# What makes a better minibinder against the Deinococcus GAD-related domain-containing protein?

The target is the GAD-related domain-containing protein from Deinococcus, possibly one domain of it.

Target sequence: MTHDEEVLAYFHDHFGDVTDPVAPEAGQLDGYPAFLQLFWQRFGFGARADGFVWLLDPTEHAWITTLFDLDQRLIPFARTSFGDLHFLDPEGEGYSFSPSYKELQPMAVSLHSAVMSVSEPDYINDDPFYERHQELWAAGQRIDRSSCFCLTPALPFGGDEVTSEVYTGDFQAYLTLLSQA
Starting binder: SSSEGKKLIKRILLQIKIISKKRGIKSVINIMARLKANYDVEDPEVKEALEYYQNKLDKSKKELAEAEEELKGV

Backbone model:
Amino acid sequence: MTHDEEVLAYFHDHFGDVTDPVAPEAGQLDGYPAFLQLFWQRFGFGARADGFVWLLDPTEHAWITTLFDLDQRLIPFARTSFGDLHFLDPEGEGYSFSPSYKELQPMAVSLHSAVMSVSEPDYINDDPFYERHQELWAAGQRIDRSSCFCLTPALPFGGDEVTSEVYTGDFQAYLTLLSQA
Amino acid sequence: SSSEGKKLIKRILLQIKIISKKRGIKSVINIMARLKANYDVEDPEVKEALEYYQNKLDKSKKELAEAEEELKGV
């Protein structure tokens, strides 16, 4: 069994399926690293962790790197319900990105660790927004692949994680607002 | 899975633990910096919060170092 197959099997056995997955179209994934093609073909694009983690279609999210003046070779592959992002570079390193702080941080040294980390319970539980996400979800609030939980006031406009109100808004509109700070 | 497959997964999980601790440490440093900048550090409630976060920071740094050392053996 290859290393890619070991990781895909582990992911399936321990993290389970993506909710309401959208499958890639034929040829859509051409040119991406082989492991990512296998991963997206197996699991598709969609939600995990009760909507906290969203596996993204990178071909529909290239606008993010343009919006924040980031390296356009970065591959957006995941986001949280609060709009925080995870990228991969073509050399296989993983990054986290906060649109609110405009902070890009190296986080993972391989495609395997980057892809697994966004679904791993310890990593999710350490995210400062996860408890707030669970409260919103328990109260019946929901998002989809084009929306997110938004803070008002947003963090760069004087808000904070505790006192800002939360509303469900358009994901691209919220990131656009954050990019203008 | 094979013995090599189990070793691969263990290495990846240690890498993820390191990633998580590094993010947590940065978050705690930022929180402490905001507390010091925005509040009276002599306020008893602020002192208690800073002590809580300092203890969390010390523990997380120790756990990070242990995970990094364990990764060398995998």

Every structure and every binding outcome below comes from a structure prediction model; nothing here was measured in an assay.

## 1. S20→A + G24→M

Both positions are in the binder's first helix. In the starting design, S20 packed against the target's Y123 and hydrogen-bonded to its D126, while G24 had no steady contact with the target.

Entry — S20→A + G24→M, binder against the target: a predicted improvement on the running best. Both replacements were carried forward.

A20 kept the packing on Y123 but lost the hydrogen bond to D126, and M24 now packed against D126. A likely reason is that alanine and methionine both suit a helix better than serine and glycine do. The two changes came together, so neither can be given the credit.

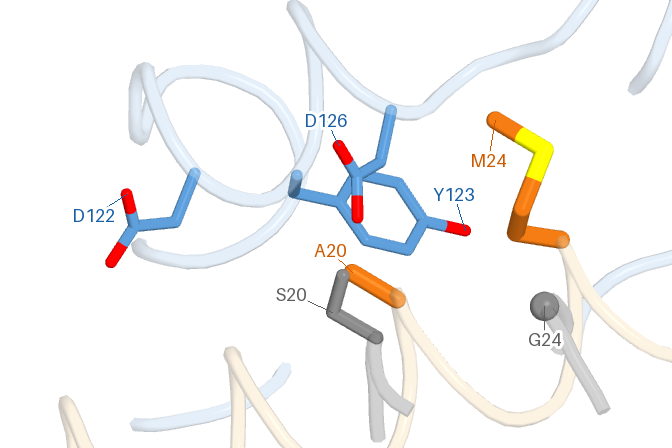
Close-up of S20→A and G24→M, with the old side chains in gray, the new ones in orange and the target's D122, Y123 and D126 in blue. In every panel, a dashed line is a polar contact in that particular model; some don't hold up in repeat predictions, and the text doesn't count them.

## 2. I16→R

I16 sits in the middle of helix 1. In the running best it packed against the target's M116, S117, E120 and Y123, a mostly helical patch with a greasy methionine in it.

Our model suggests that I16→R hinders recognition of the target. The running best kept I16.

The binder settled in a different pose, where R16 formed a salt bridge with the target's D84 and packed on Y101. The arginine found an acidic partner, but only away from the original site. The probable problem is that a charged side chain is a poor substitute for isoleucine beside M116. With the whole pose changed, contacts can't be compared one for one.

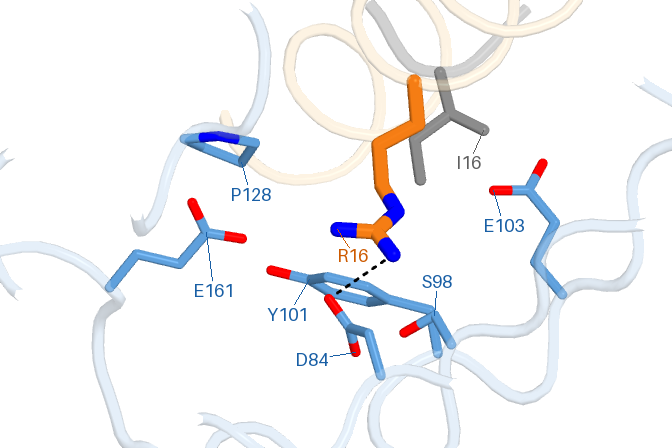
Close-up of I16→R, with the old binder laid onto the new pose and the target's D84, S98, Y101, E103, P128 and E161 drawn.

## 3. I9→W

I9, near the start of helix 1, packed against the target's V7 and Y10. Tryptophan is also hydrophobic, but much larger and aromatic.

The binder bearing I9→W was predicted to engage the target about as tightly as the running best does. It was not carried forward, so I9 stayed.

W9 held on to V7 and Y10 and reached E6 and M116 as well. Meanwhile, the binder's I12 lost its packing on S113 and L13 lost its packing on Y10. My reading is that the larger side chain gained contacts of its own at the expense of its neighbors', leaving little net change.

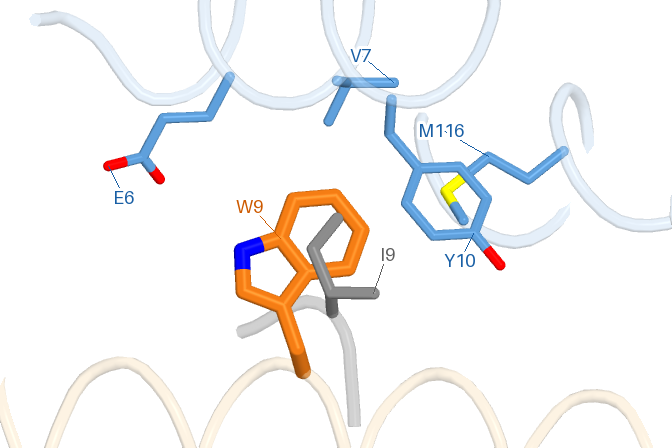
Close-up of I9→W, with the target's E6, V7, Y10 and M116 drawn.

## 4. K56→E

K56 is in the binder's second helix. It had no steady contact with the target in the running best, so this replacement swapped a positive charge for a negative one at the edge of the interface.

The likely effect of K56→E is that predicted binding gets weaker. K56 was retained.

E56 made no steady contact either, and the only listed loss was I19's packing on the target's Y123. Direct contacts therefore don't explain much. One possibility is longer-range charge: the target has several acidic residues on this side, including D126 and D127, and a negative side chain would suit them less well than lysine.

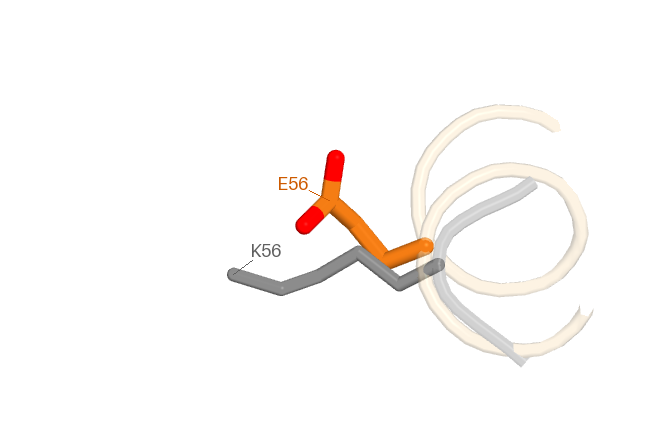
Close-up of K56→E, with the old binder laid onto the new pose and no target residue close enough to be drawn.

## 5. L8→I + M24→R

Both residues are in helix 1. L8, near its start, packed against the target's H3. M24, from the first design, packed against D126.

Here is the call for L8→I + M24→R: predicted binding is down. The running best kept L8 and M24.

I8 still packed on H3. R24 packed on D126 and added a salt bridge with it, and I19 gained packing on A108. On paper that is a fuller set of contacts, so the contacts don't explain the drop. Nor can the pair be separated. The useful lesson is that one more salt bridge did not guarantee a better prediction.

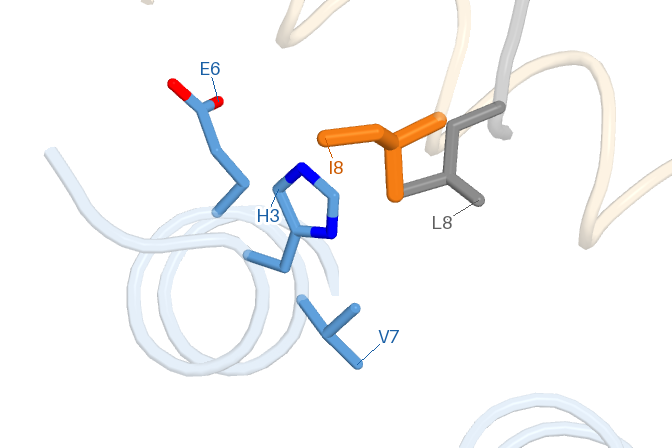
Close-up of L8→I, with the target's H3, E6 and V7 drawn.

## 6. M24→T + Y39→R

M24 packed against the target's D126 from helix 1. Y39, in the loop between the binder's helices, barely reached the target's T163.

The sequence containing M24→T + Y39→R was predicted to bind the target more tightly. Both replacements joined the running best.

T24 hydrogen-bonded to D126, both to its side chain and to its backbone, and packed on P128. R39 packed on D160 and T163, with a salt bridge to D160 and a hydrogen bond to T163. Further up helix 1, L8 gained packing on V7, and I12 moved from M116 to V7 and F11. Polar side chains facing polar and acidic target residues are a sensible explanation, though the two replacements were never tested apart.

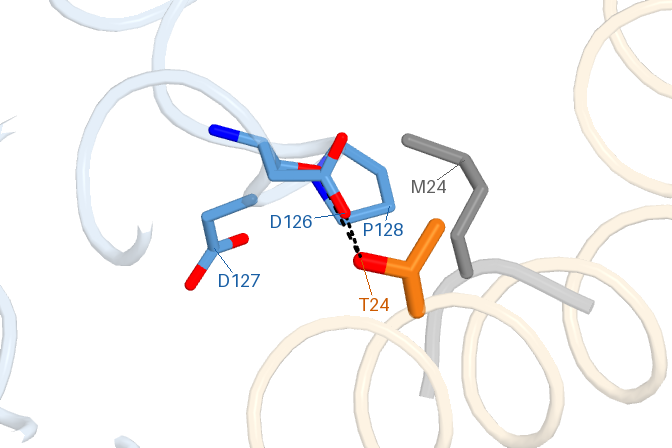
Close-up of M24→T, with the target's D126, D127 and P128 drawn.

## 7. A20→K + K26→A

Both are helix 1 positions. A20 packed against the target's Y123. K26 formed a salt bridge with E103 and packed on Q105.

Entry — A20→K + K26→A, binder against the target: a large predicted regression from the running best. A20 and K26 stayed.

K20 packed on D122, Y123 and D126, but A26 barely reached Q105 and the salt bridge to E103 was gone. L8 and I12 also lost their packing on V7, and I12 left F11 for M116. Losing a charge pair with E103 is a plausible part of the cost. How much came from the lysine at position 20 is unknown.

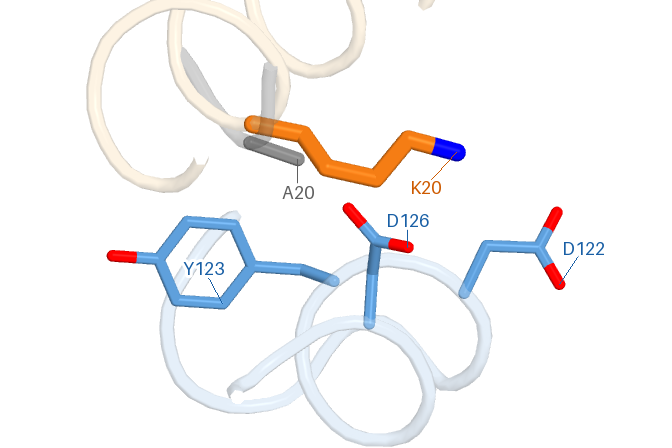
Close-up of A20→K, with the target's D122, Y123 and D126 drawn.

## 8. I16→Y + K22→R

In the running best, helix 1's I16 packed against the target's F11, S113, M116, S117 and E120. K22, on the same helix, barely reached Q105.

Our model suggests that I16→Y + K22→R strongly hinders recognition of the target. Neither replacement was kept.

Y16 packed only on S117 and E120, and R22 had no steady contact. I9, I12 and L13 all gained packing on M116, while L8 and I12 gave up V7 and I12 gave up F11. Tyrosine is bulkier and more polar than isoleucine, so it probably fits this pocket less well, although K22→R was changed at the same time.

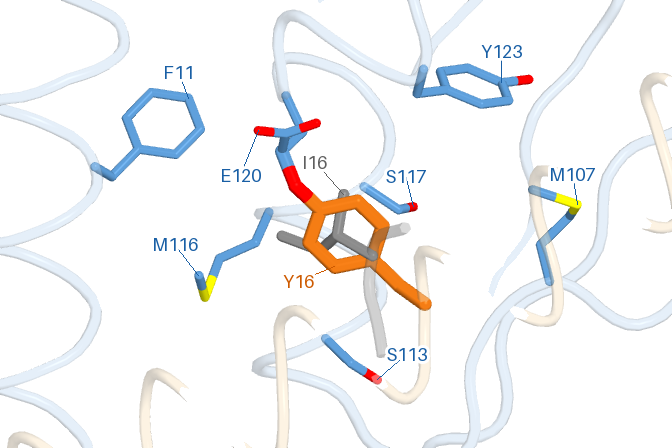
Close-up of I16→Y, with the target's F11, M107, S113, M116, S117, E120 and Y123 drawn.

## 9. L13→W + V28→P

L13 packed against the target's Y10 and F11 from the first half of helix 1. V28, further along that helix, barely reached P128.

The binder bearing L13→W + V28→P was predicted to engage the target far less tightly than the running best does. L13 and V28 were retained.

W13 kept Y10 and F11, hydrogen-bonded to Y10 and added packing on E120. P28 had no steady contact. Nearby, K21 lost its packing on D126, and T24 lost its hydrogen bond to that residue's backbone. Proline generally disrupts a helix when placed inside one, which makes it the likelier culprit, but the pair doesn't prove it.

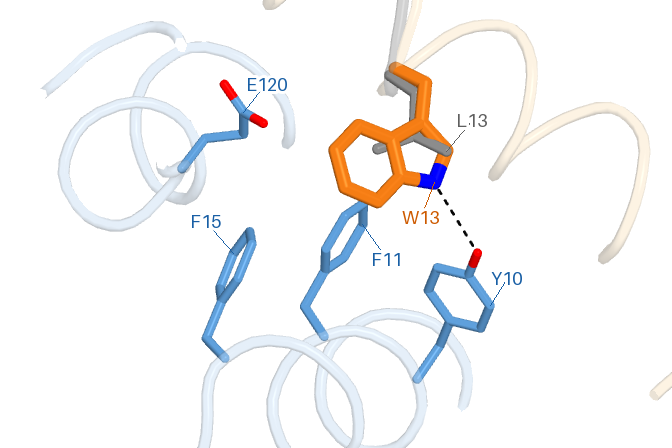
Close-up of L13→W, with the target's Y10, F11, F15 and E120 drawn.

## 10. L8→R + L35→M

These residues sit towards opposite ends of helix 1. L8 packed against the target's H3 and V7, and L35 packed against D160 and V162.

The likely effect of L8→R + L35→M is that predicted binding gets weaker. Both leucines stayed in the running best.

R8 still packed on H3 and formed a salt bridge with E6, but its packing on V7 was gone. M35 kept V162 and lost D160. I12 also lost V7 and F11, and L13 lost F11. A charged side chain is a poor replacement for leucine beside V7, and the new salt bridge apparently didn't make up for it. The share due to L35→M can't be told.

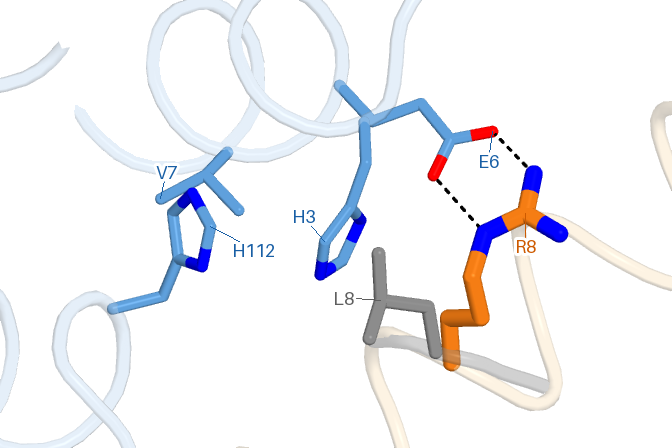
Close-up of L8→R, with the target's H3, E6, V7 and H112 drawn.

## 11. K26→Q

K26, in helix 1, formed a salt bridge with the target's E103 and packed on Q105. Glutamine is of similar length but carries no charge.

Here is the call for K26→Q: predicted binding is roughly flat. The running best kept K26.

Q26 hydrogen-bonded to E103 and packed on both E103 and Q105. Elsewhere, N38 gained a hydrogen bond to the backbone of G159, and Y52 lost its hydrogen bond to E131. The likely reason for the small effect is that glutamine still offered E103 a polar partner.

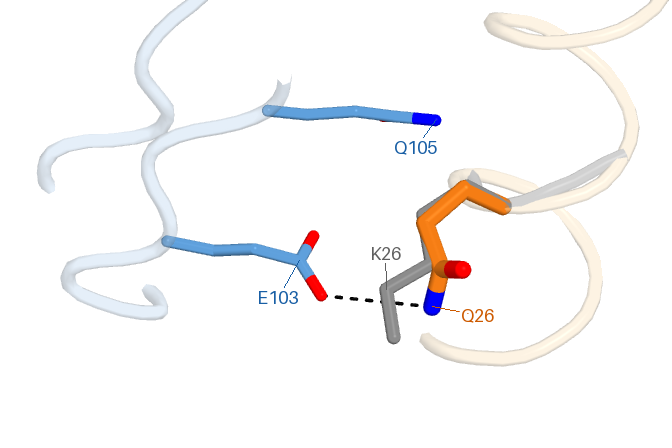
Close-up of K26→Q, with the target's E103 and Q105 drawn.

## 12. K21→R + K56→N

K21, in helix 1, packed against the target's D126 and formed a salt bridge with it. K56, in helix 2, now packed on P128.

The sequence containing K21→R + K56→N was predicted to bind the target much more loosely. Neither replacement was carried forward.

R21 formed salt bridges with both D122 and D126 and hydrogen-bonded to the backbone of D122. N56 had no steady contact. L8 and I12 lost V7, and I12 moved from F11 to M116. Since the contacts at position 21 looked richer, the shorter, uncharged asparagine is the natural suspect, but this pair alone can't settle it.

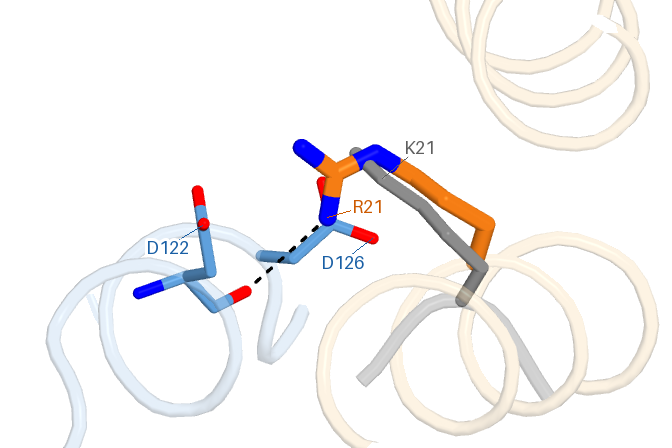
Close-up of K21→R, with the target's D122 and D126 drawn.

## 13. K21→R

This was the same replacement at position 21, with K56 left in place. K21 still had its packing and salt bridge with the target's D126.

Entry — K21→R, binder against the target: a predicted improvement on the running best. R21 was carried forward.

R21 kept D126 and added a salt bridge with D122. I19 swapped A108 for V109, and R23 lost one hydrogen bond to Y123. Engaging two acidic residues instead of one is a reasonable explanation. The comparison also shows that, with R21 present, K56→N was what turned a predicted gain into a large loss.

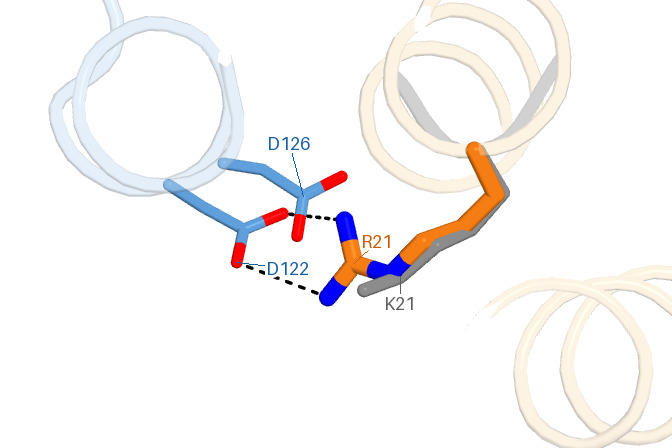
Close-up of K21→R, with the target's D122 and D126 drawn.

## 14. R23→V + N30→K

Both are in helix 1. R23 formed a salt bridge with the target's D127, packed on D127 and Y123, and hydrogen-bonded to the backbone of Y123. N30 packed on Y101, hydrogen-bonded to E103, and used its own backbone to hydrogen-bond to Y101.

Our model suggests that R23→V + N30→K hinders recognition of the target. R23 and N30 stayed.

V23 barely reached Q105 and Y123. K30 kept its packing on Y101 and formed a salt bridge with E103, but the backbone hydrogen bond was lost. Valine can't replace arginine's charge opposite D127, which probably hurt, though the two effects weren't separated.

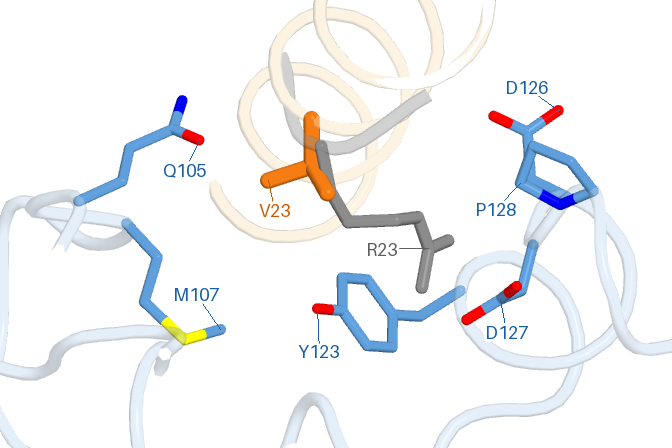
Close-up of R23→V, with the target's Q105, M107, Y123, D126, D127 and P128 drawn.

## 15. L35→H

L35, near the end of helix 1, packed against the target's D160 and V162.

The binder bearing L35→H was predicted to engage the target less tightly than the running best does. L35 was retained.

H35 had no steady contact. R39 also lost its hydrogen bond to T163, and A49 in helix 2 lost its packing on V162. Histidine is more polar than leucine, so it is probably a poorer match for V162.

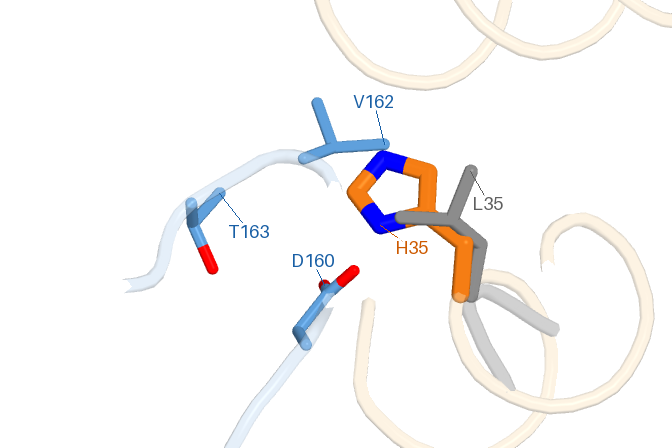
Close-up of L35→H, with the target's D160, V162 and T163 drawn.

## The overall best

The best design was the thirteenth, which differs from the start by S20→A, K21→R, G24→T and Y39→R. It was predicted to bind far better than the starting design.

Final binder: SSSEGKKLIKRILLQIKIIARKRTIKSVINIMARLKANRDVEDPEVKEALEYYQNKLDKSKKELAEAEEELKGV

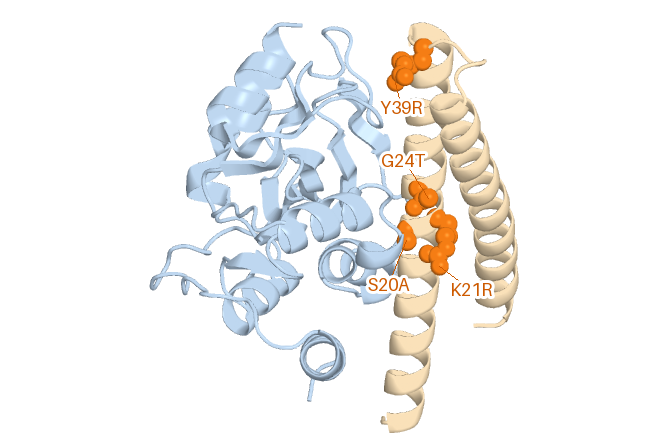
The whole final complex, with the target in pale blue, the binder in pale orange and the side chains that differ from the start as orange spheres.

## What this target wants from a binder

The predictions favor a first helix with a greasy face and a charged, polar stretch. L8, I9, I12, L13 and I16 cover the target's V7, Y10, F11 and M116, and they should stay hydrophobic. Position 16 did worse as arginine, and also as tyrosine in a pair. Position 9 tolerated tryptophan without gaining from it. L35 does a similar job at V162, where histidine was worse.

Facing the target's acidic residues, the predictions favor R21 for D122 and D126, R23 for D127, and a side chain at 26 that can bond to E103, whether lysine or glutamine. T24 suits D126 and P128, and R39 reaches T163, but those two arrived together. K56 looks worth keeping, since both glutamate and asparagine cost predicted binding there.

Avoid putting charge into the greasy face, and be wary of proline within the helix, though it was tried only alongside another change. Don't count salt bridges as a score, either: several designs gained one and were still predicted to bind worse.